Designing a minibinder against a bacterial JAB domain protein

A binder that settles against the β-strands and loops of a protein faces a mixed chemical problem. Nonpolar side chains offer surface to bury, but the charged and polar groups among them give up water when covered and need partners in return. The target here, a bacterial JAB domain-containing protein, posed this problem for a helical minibinder of 67 residues.

Target sequence: MLIHVKMTRHVYEKMRADLNRPHDFAYERVGFIFARKDTADKDAILLLATEYYPVPDVHYIDDPKVGAKINSSAIRSVMERAYSSKECILHVHQHDHSGAPRFSRLDRLEYNKMIPSFHNIGGGAIHGALVFSLDNAVGLVWTSKHDSPEPVRKLTIVGYPIETLKPGAGLYV

Starting binder: SEEEEKEEILEQIEDLIYFAKYQGIDVPPEIREAVQLAKENRDRMSVEQLEEMLKVIADFMEEGAKQ

Structure prediction before any mutation:
């Protein structure tokens, strides 16, 4: 199954602008993308990213051992927003370097706690995470609550100028 | 190749129109008609003409998304 994420230029720029904002104590920022799933192609799942949700500063927890930590109220707000239209949720963050980014072990532990909760939204929605570098991106998508994630194969910025962010080899394969 | 570039640009244009449905942006009939004509006459259009069409539609979509 091929996972392809498409994001409009507007959503992409809004996301980058927010993730680039400095924070008083966190080393990095996090946010969420809401997407619609399209399965018309039997060989592929298309995730159409339609909105970026920045996590408000009040929901960050000061923990110098991690890049960013958010509280359960942030997660609840994201789920409530996605519930009305049964949207797919993608957690996003970035690293301040070029080349293929990677999900850390701590990222993976956090996703194993957070992503199963997102599947309670139902409606066939699937959920995951993206991590960006300056010029690259990687992603993981859980197509069900209990299965191992599948890698995002391609991420495309739709609009002008045309841009495709290649999924790096930073995933476990 | 030039034909692969044209096909990619046309795919991007169609993707933008498809996104409009999910974002509640009403694409004018004139734009839909121009896209259809471009698809039917792509061998008569240059890469530059198709890129200009993509830019116009993308700008329209960005203005609509701000509302």
């Amino acid at each position: 199954m091929l996972i392809h994420v498409k994001m409009t230029r507007h959503v992409y720029e809004k996301m980058r602008a927010d993730l680039n904002r400095p924070h008083d104590f966190a080393y990095e920022r996090v946010g969420f993308i809401f997407a619609r799933k399209d399965t018309a192609d039997k060989d592929a799942i298309l995730l159409l990213a339609t909105e970026y949700y920045p996590v408000p500063d009040v929901h960050y927890i000061d923990d110098p051992k991690v890049g960013a930590k958010i509280n359960s109220s942030a997660i609840r707000s994201v789920m409530e927003r996605a519930y009305s239209s049964k949207e797919c949720i993608l957690h996003v963050h970035q690293h301040d370097h070029s080349g293929a980014p990677r999900f850390s072990r701590l990222d993976r532990l956090e996703y194993n706690k957070m992503i199963p909760s997102f599947h309670n939204i139902g409606g066939g929605a699937i959920h995951g995470a993206l991590v960006f570098s300056l010029d690259n991106a990687v992603g993981l998508v859980w197509t069900s609550k209990h299965d191992s994630p599948e890698p995002v194969r391609k991420l495309t910025i739709v609009g002008y100028p045309i841009e495709t962010l290649k999924p790096g080899a930073g995933l476990y394969v | 190749s030039e034909e692969e570039e044209k096909e990619e640009i046309l795919e991007q244009i169609e993707d933008l129109i498809y996104f409009a449905k999910y974002q509640g942006i009403d694409v004018p009939p004139e734009i839909r008609e121009a896209v259809q004509l471009a698809k039917e006459n792509r061998d008569r259009m240059s890469v530059e003409q198709l890129e200009e069409m993509l830019k116009v539609i993308a700008d329209f979509m960005e203005e609509g998304a701000k509302q």

All structures and effects on binding were computed by a structure prediction model, and none was measured. Each candidate carried one or two substitutions in the binder and was compared with the parent, the best design up to that point. The starting design had no reliable placement on the target.

Candidate 1 combined Y22H+R42K, in the first and second helices, where neither original residue had contacts that could be assigned. Predicted affinity was essentially unchanged. His22 only grazed the target's Arg36, Lys42 found no steady partner, and the parent was kept.

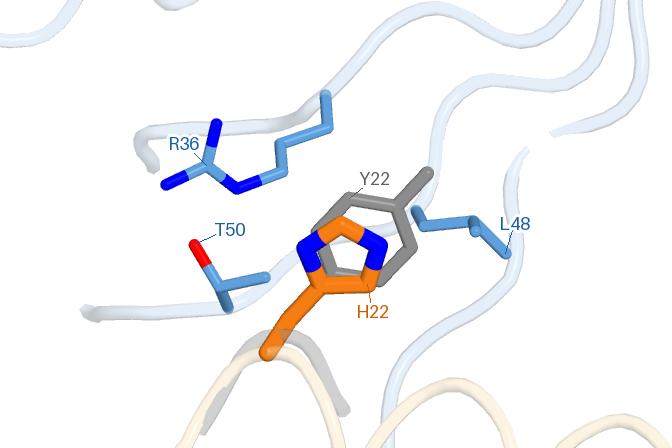
Y22H near the target's Arg36, Leu48 and Thr50, with the old side chain in gray, the new one in orange and target residues in blue. Dashes in these pictures mark polar contacts in a single prediction; the discussion ignores those that don't recur across predictions.

Candidate 2 made F19M, replacing an aromatic ring of unknown contacts in the first helix with a flexible chain. Computed binding stayed level, and the substitution was set aside. The binder still lacked a dependable pose, so the comparison said little about this position.

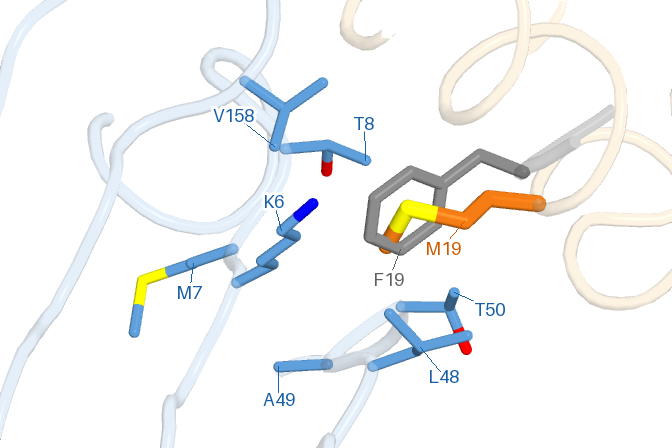
F19M beside the target's Lys6, Met7, Thr8, Leu48 and Val158.

Candidate 3, E62D, shortened an acidic side chain in the third helix that had no established partner. The modelled interface neither improved nor deteriorated. Asp62 made no consistent contact and was not retained.

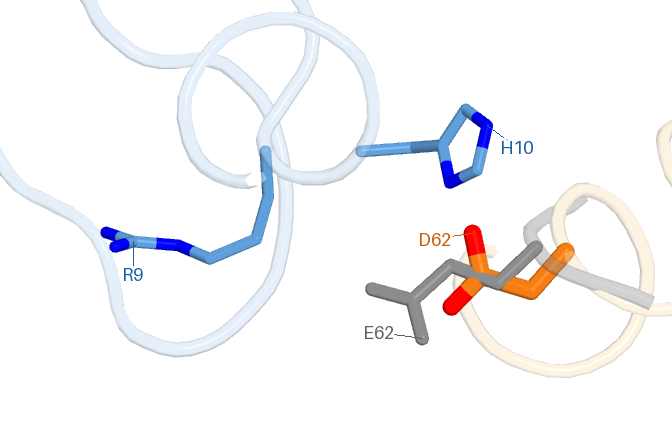
E62D with the target's Arg9 and His10.

Candidate 4, E30A, removed a charge from the second helix, again with no known contact. By the model, it was about as likely to bind as the parent, which stayed in place. Ala30 did not engage the target.

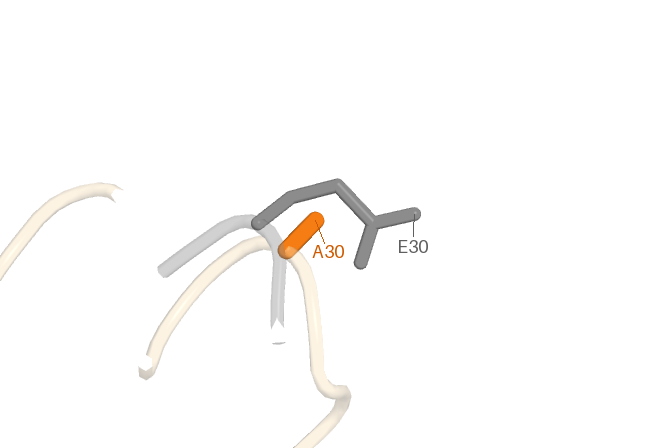
E30A, with no target residue close enough to draw.

Candidate 5 introduced Y18R in the first helix, where the tyrosine had no defined contacts. Predicted affinity increased, and this became the parent. The binder now had a credible pose, with Arg18 lying against the target's Leu46 and Leu48. Arginine's long stem can cover nonpolar surface while its charged tip stays hydrated, which may have outweighed its closeness to the target's likewise positive Lys6.

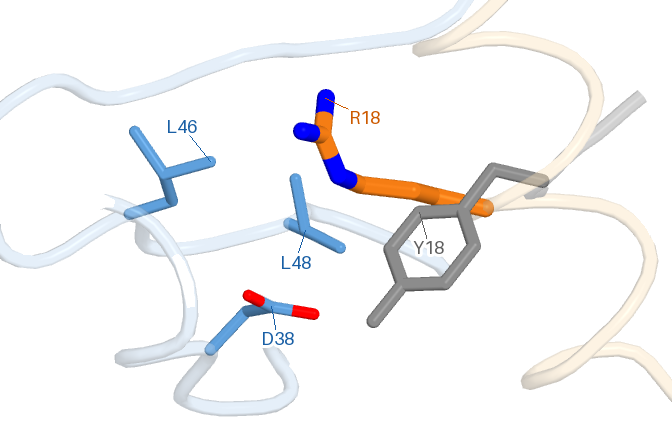
Y18R with the target's Asp38, Leu46 and Leu48.

Candidate 6 carried F19N. In the parent, Phe19 nestled among the target's Lys6, Met7, Thr8, Leu48, Ala49, Thr50 and Val158. Computed binding went down sharply, and the candidate was dropped. The model could no longer place the binder with confidence, probably because a small polar amide could not fill the space of the ring.

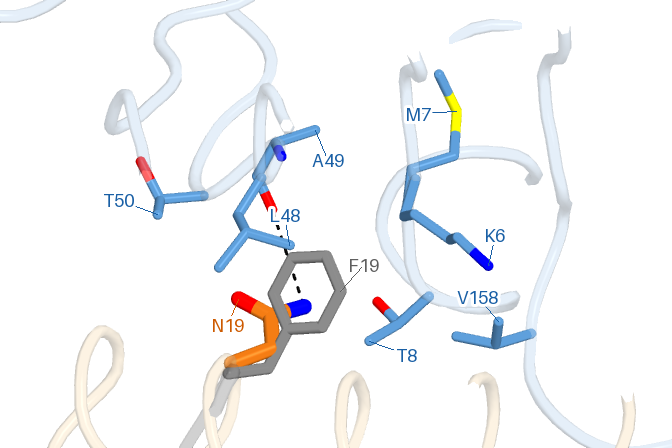
F19N among the target's Lys6, Met7, Thr8, Leu48, Ala49, Thr50 and Val158.

Candidate 7 made Q12L in the first helix. Gln12 had rested on the target's Val158 and Ile162 and hydrogen-bonded to the backbone of its Gly159. The modelled interface improved greatly, giving a new parent. Leu12 kept both nonpolar partners without the hydrogen bond, while the binder's Phe19 and Gln23 lost touch with the target's Ala49 and Thr50, respectively. Burying leucine against valine and isoleucine was apparently worth more than these losses, since it avoids the cost of stripping water from an amide.

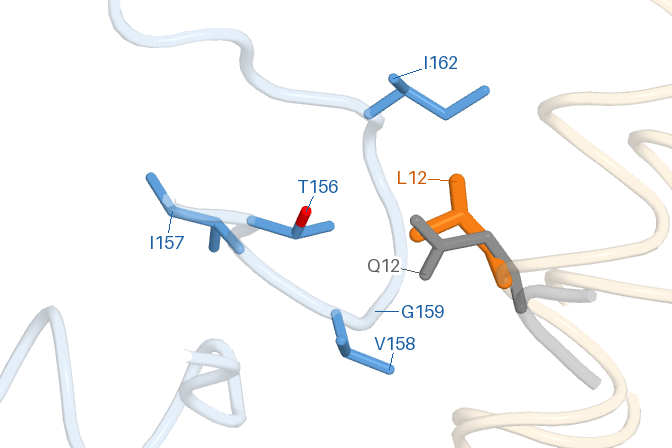
Q12L near the target's Val158, Gly159 and Ile162.

Candidate 8 paired F19M+K55Y. Phe19 occupied its broad patch between the target's Lys6, Leu48 and Val158, and Lys55, in the third helix, leaned on the target's Tyr160. Predicted affinity decreased steeply, so the parent stood. Met19 reached only the target's Lys6 and Leu48, while Tyr55 spread over its Gly159, Tyr160 and Ile162. Other contacts shifted too, and the binder's Leu54 came away from the target's Tyr160. The thinner packing at position 19 was a plausible cause, but the two effects could not be separated.

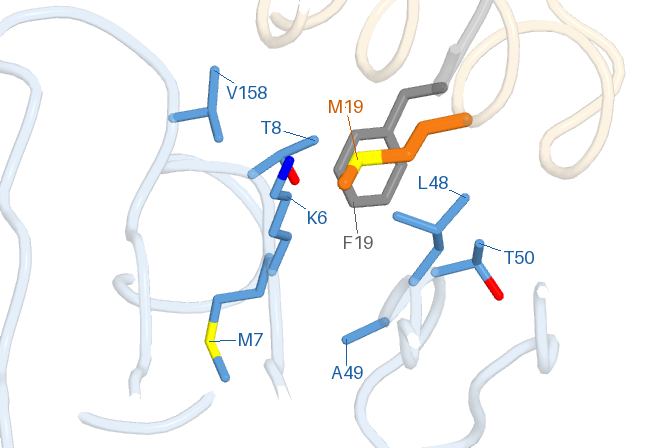
F19M with the target's Lys6, Thr8, Leu48 and Val158.

Candidate 9 combined E51L+K55N in the third helix. Glu51 had only brushed the target's Tyr160 and Ile162, whereas Lys55 lay against that tyrosine. The model found this candidate much less likely to bind, and it was discarded. No reliable pose remained. Shortening the lysine may have removed useful packing, although Leu51 could also have contributed.

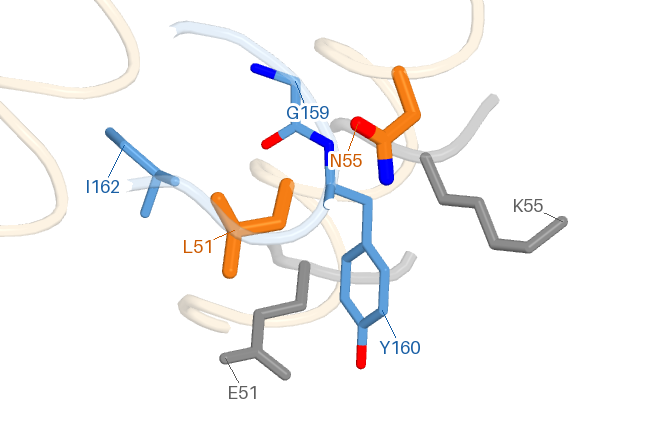
E51L+K55N beside the target's Gly159, Tyr160 and Ile162.

Candidate 10 tested Y22H alone. Tyr22 now lay against the target's Arg36, Asp38 and Leu48 and formed a hydrogen bond with the aspartate. Computed binding fell a long way, and tyrosine was kept. The variant had no dependable pose, perhaps because the shorter histidine could neither cover the same surface nor reach the carboxylate. Its apparent harmlessness in candidate 1 probably reflected a parent with no settled interface to lose.

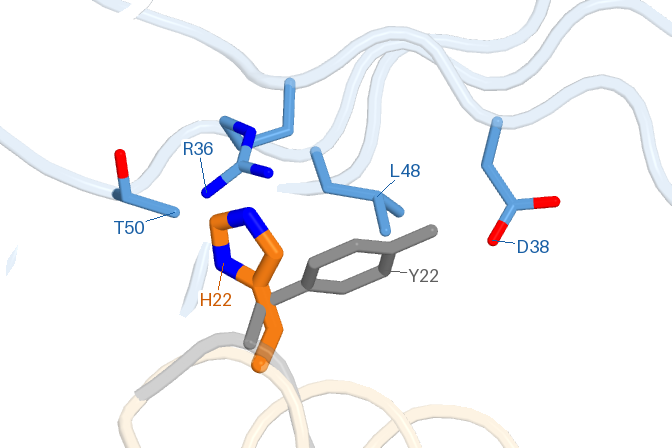
Y22H laid onto the parent's pose, with the target's Arg36, Asp38, Leu48 and Thr50.

Candidate 11 carried E7D+M61Y, in the first and third helices, where neither old residue touched the target consistently. Predicted affinity increased, and both substitutions passed into the new parent. Asp7 remained out of contact, but Tyr61 packed against the target's Thr8. The binder's Glu62 now met the target's His10 and hydrogen-bonded to its backbone, and the binder's Gln23 returned to the target's Thr50. The larger ring may have extended the interface, though neither substitution was tested alone.

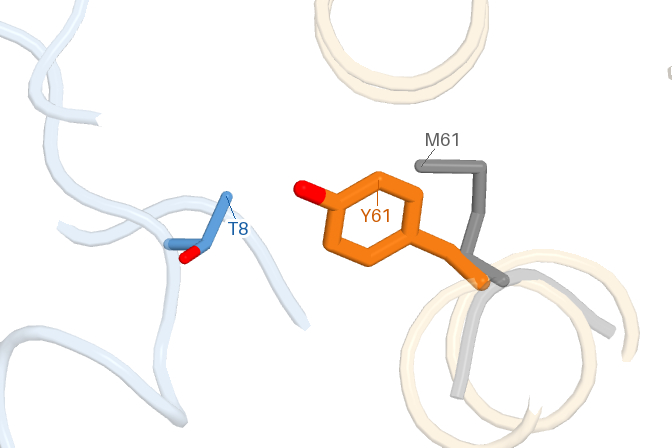
M61Y next to the target's Thr8.

Candidate 12, Q49E, added a negative charge at a third-helix position without a steady target partner. Computed binding hardly moved, and the parent was retained. Glu49 made no lasting contact either, so its charge presumably faced water.

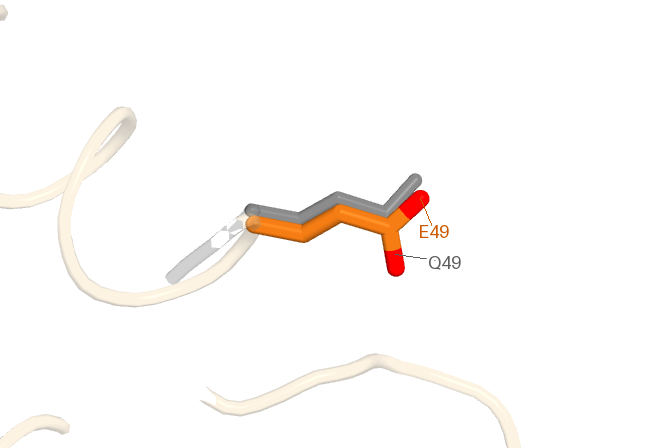
Q49E, with no target residue within drawing range.

Candidate 13 made F19D, replacing the ring that sat among the target's Lys6, Met7, Thr8, Leu48, Thr50 and Val158. The modelled interface deteriorated severely, and phenylalanine stayed. As with asparagine, the pose became uncertain. Any attraction to the target's Lys6 seemed unable to compensate for the missing nonpolar bulk and the cost of burying a charge.

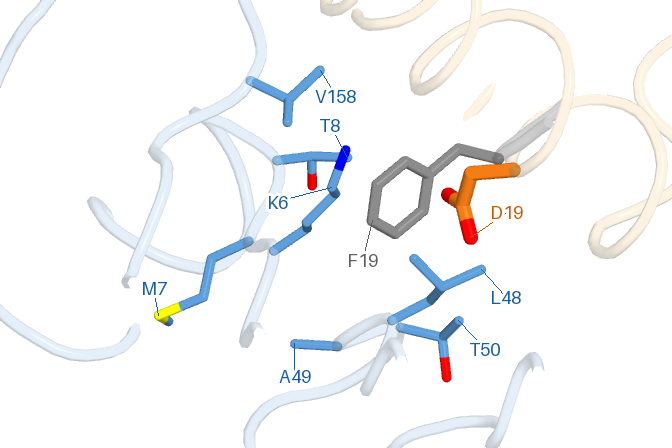
F19D laid onto the parent's pose, among the target's Lys6, Met7, Thr8, Leu48, Thr50 and Val158.

Candidate 14 introduced K55T on its own, at the lysine that rested on the target's Tyr160. Predicted affinity decreased greatly, and the substitution was rejected. Thr55 scarcely reached the ring, and the binder's Ala58 lost its contact with it too. Lysine's long, flexible chain probably fitted along the tyrosine in a way that threonine, short and less comfortable in a helix, could not.

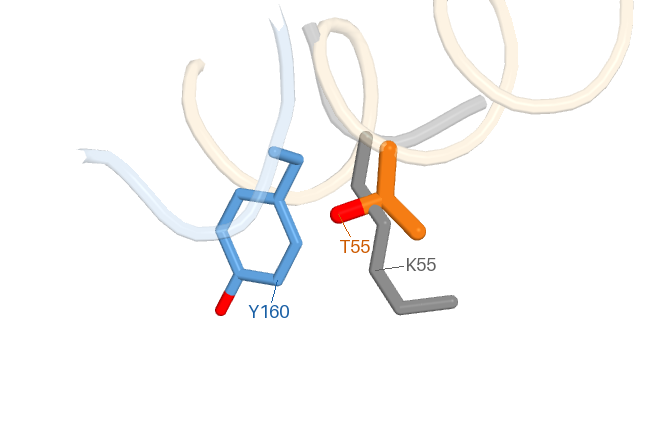
K55T beside the target's Tyr160.

Candidate 15, I9L, exchanged isomers at a first-helix position that only skimmed the target's Ile162. By the model, it was less likely to bind, so isoleucine remained. Leu9 made the same marginal contact, leaving the decline unexplained by the interface.

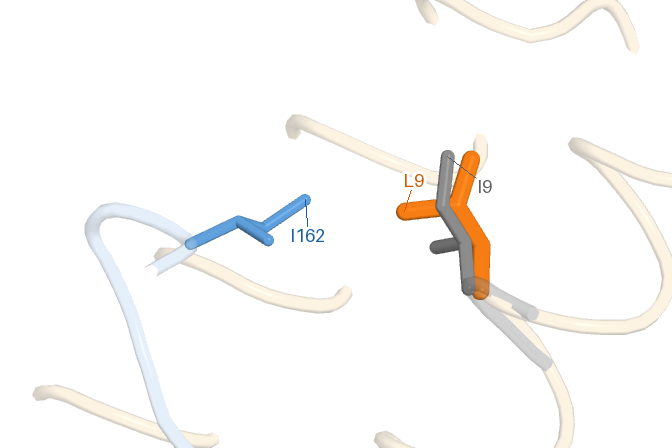
I9L near the target's Ile162.

Candidate 16 combined Y22H+R32V. Tyr22 packed against the target's Arg36 and Leu48 and hydrogen-bonded to its Asp38, while Arg32, in the second helix, had no steady partner on the target. Computed binding went down heavily, with no trustworthy pose, and the parent was kept. Y22H alone had done much the same to an earlier parent, making it the likelier cause, but the effect of Val32 remained unknown.

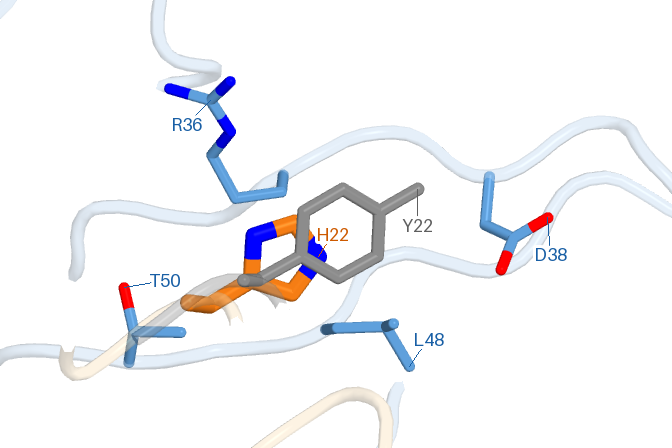
Y22H with the target's Arg36, Asp38, Leu48 and Thr50.

The best design was therefore candidate 11, which differed from the start by E7D+Q12L+Y18R+M61Y. Its predicted affinity was far higher, and its interface was modelled with confidence.

Final binder: SEEEEKDEILELIEDLIRFAKYQGIDVPPEIREAVQLAKENRDRMSVEQLEEMLKVIADFYEEGAKQ

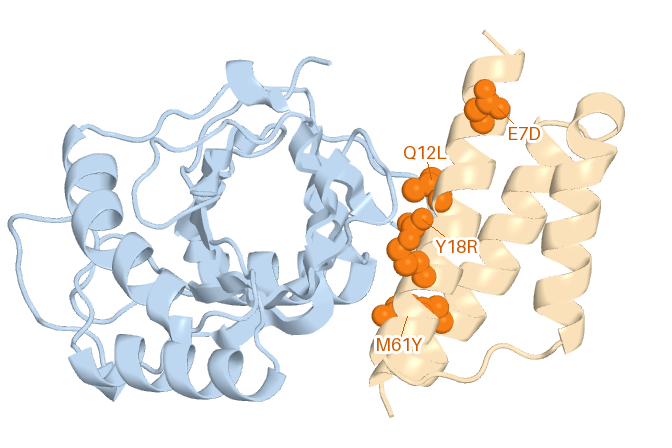
The final complex, with the target in pale blue, the binder in pale orange and the side chains that differ from the start as orange spheres.

The predictions favored a binder that presented its first and third helices to the target. On the first, they favored a large aromatic residue at position 19, between the target's Lys6, Leu48 and Val158, and leucine at position 12 against the target's Val158 and Ile162, with the binder's Leu16 alongside. Position 22 suited tyrosine, able both to pack and to hydrogen-bond to the target's Asp38. Position 18 suited arginine, which in the final model covered the target's Leu48 and formed a salt bridge with that same aspartate. The binder's Glu11 and Asp15 paired with the target's Lys6, although neither was varied.

On the third helix, the model favored the long lysine at position 55, joining the binder's Leu54 and Ala58 around the target's Tyr160. Tyr61 and Glu62 of the binder extended the interface to the target's Thr8 and His10, on less direct evidence. The changes to avoid, by these predictions, were small polar or acidic residues at position 19, histidine at 22, a short side chain at 55 and, less severely, leucine at 9.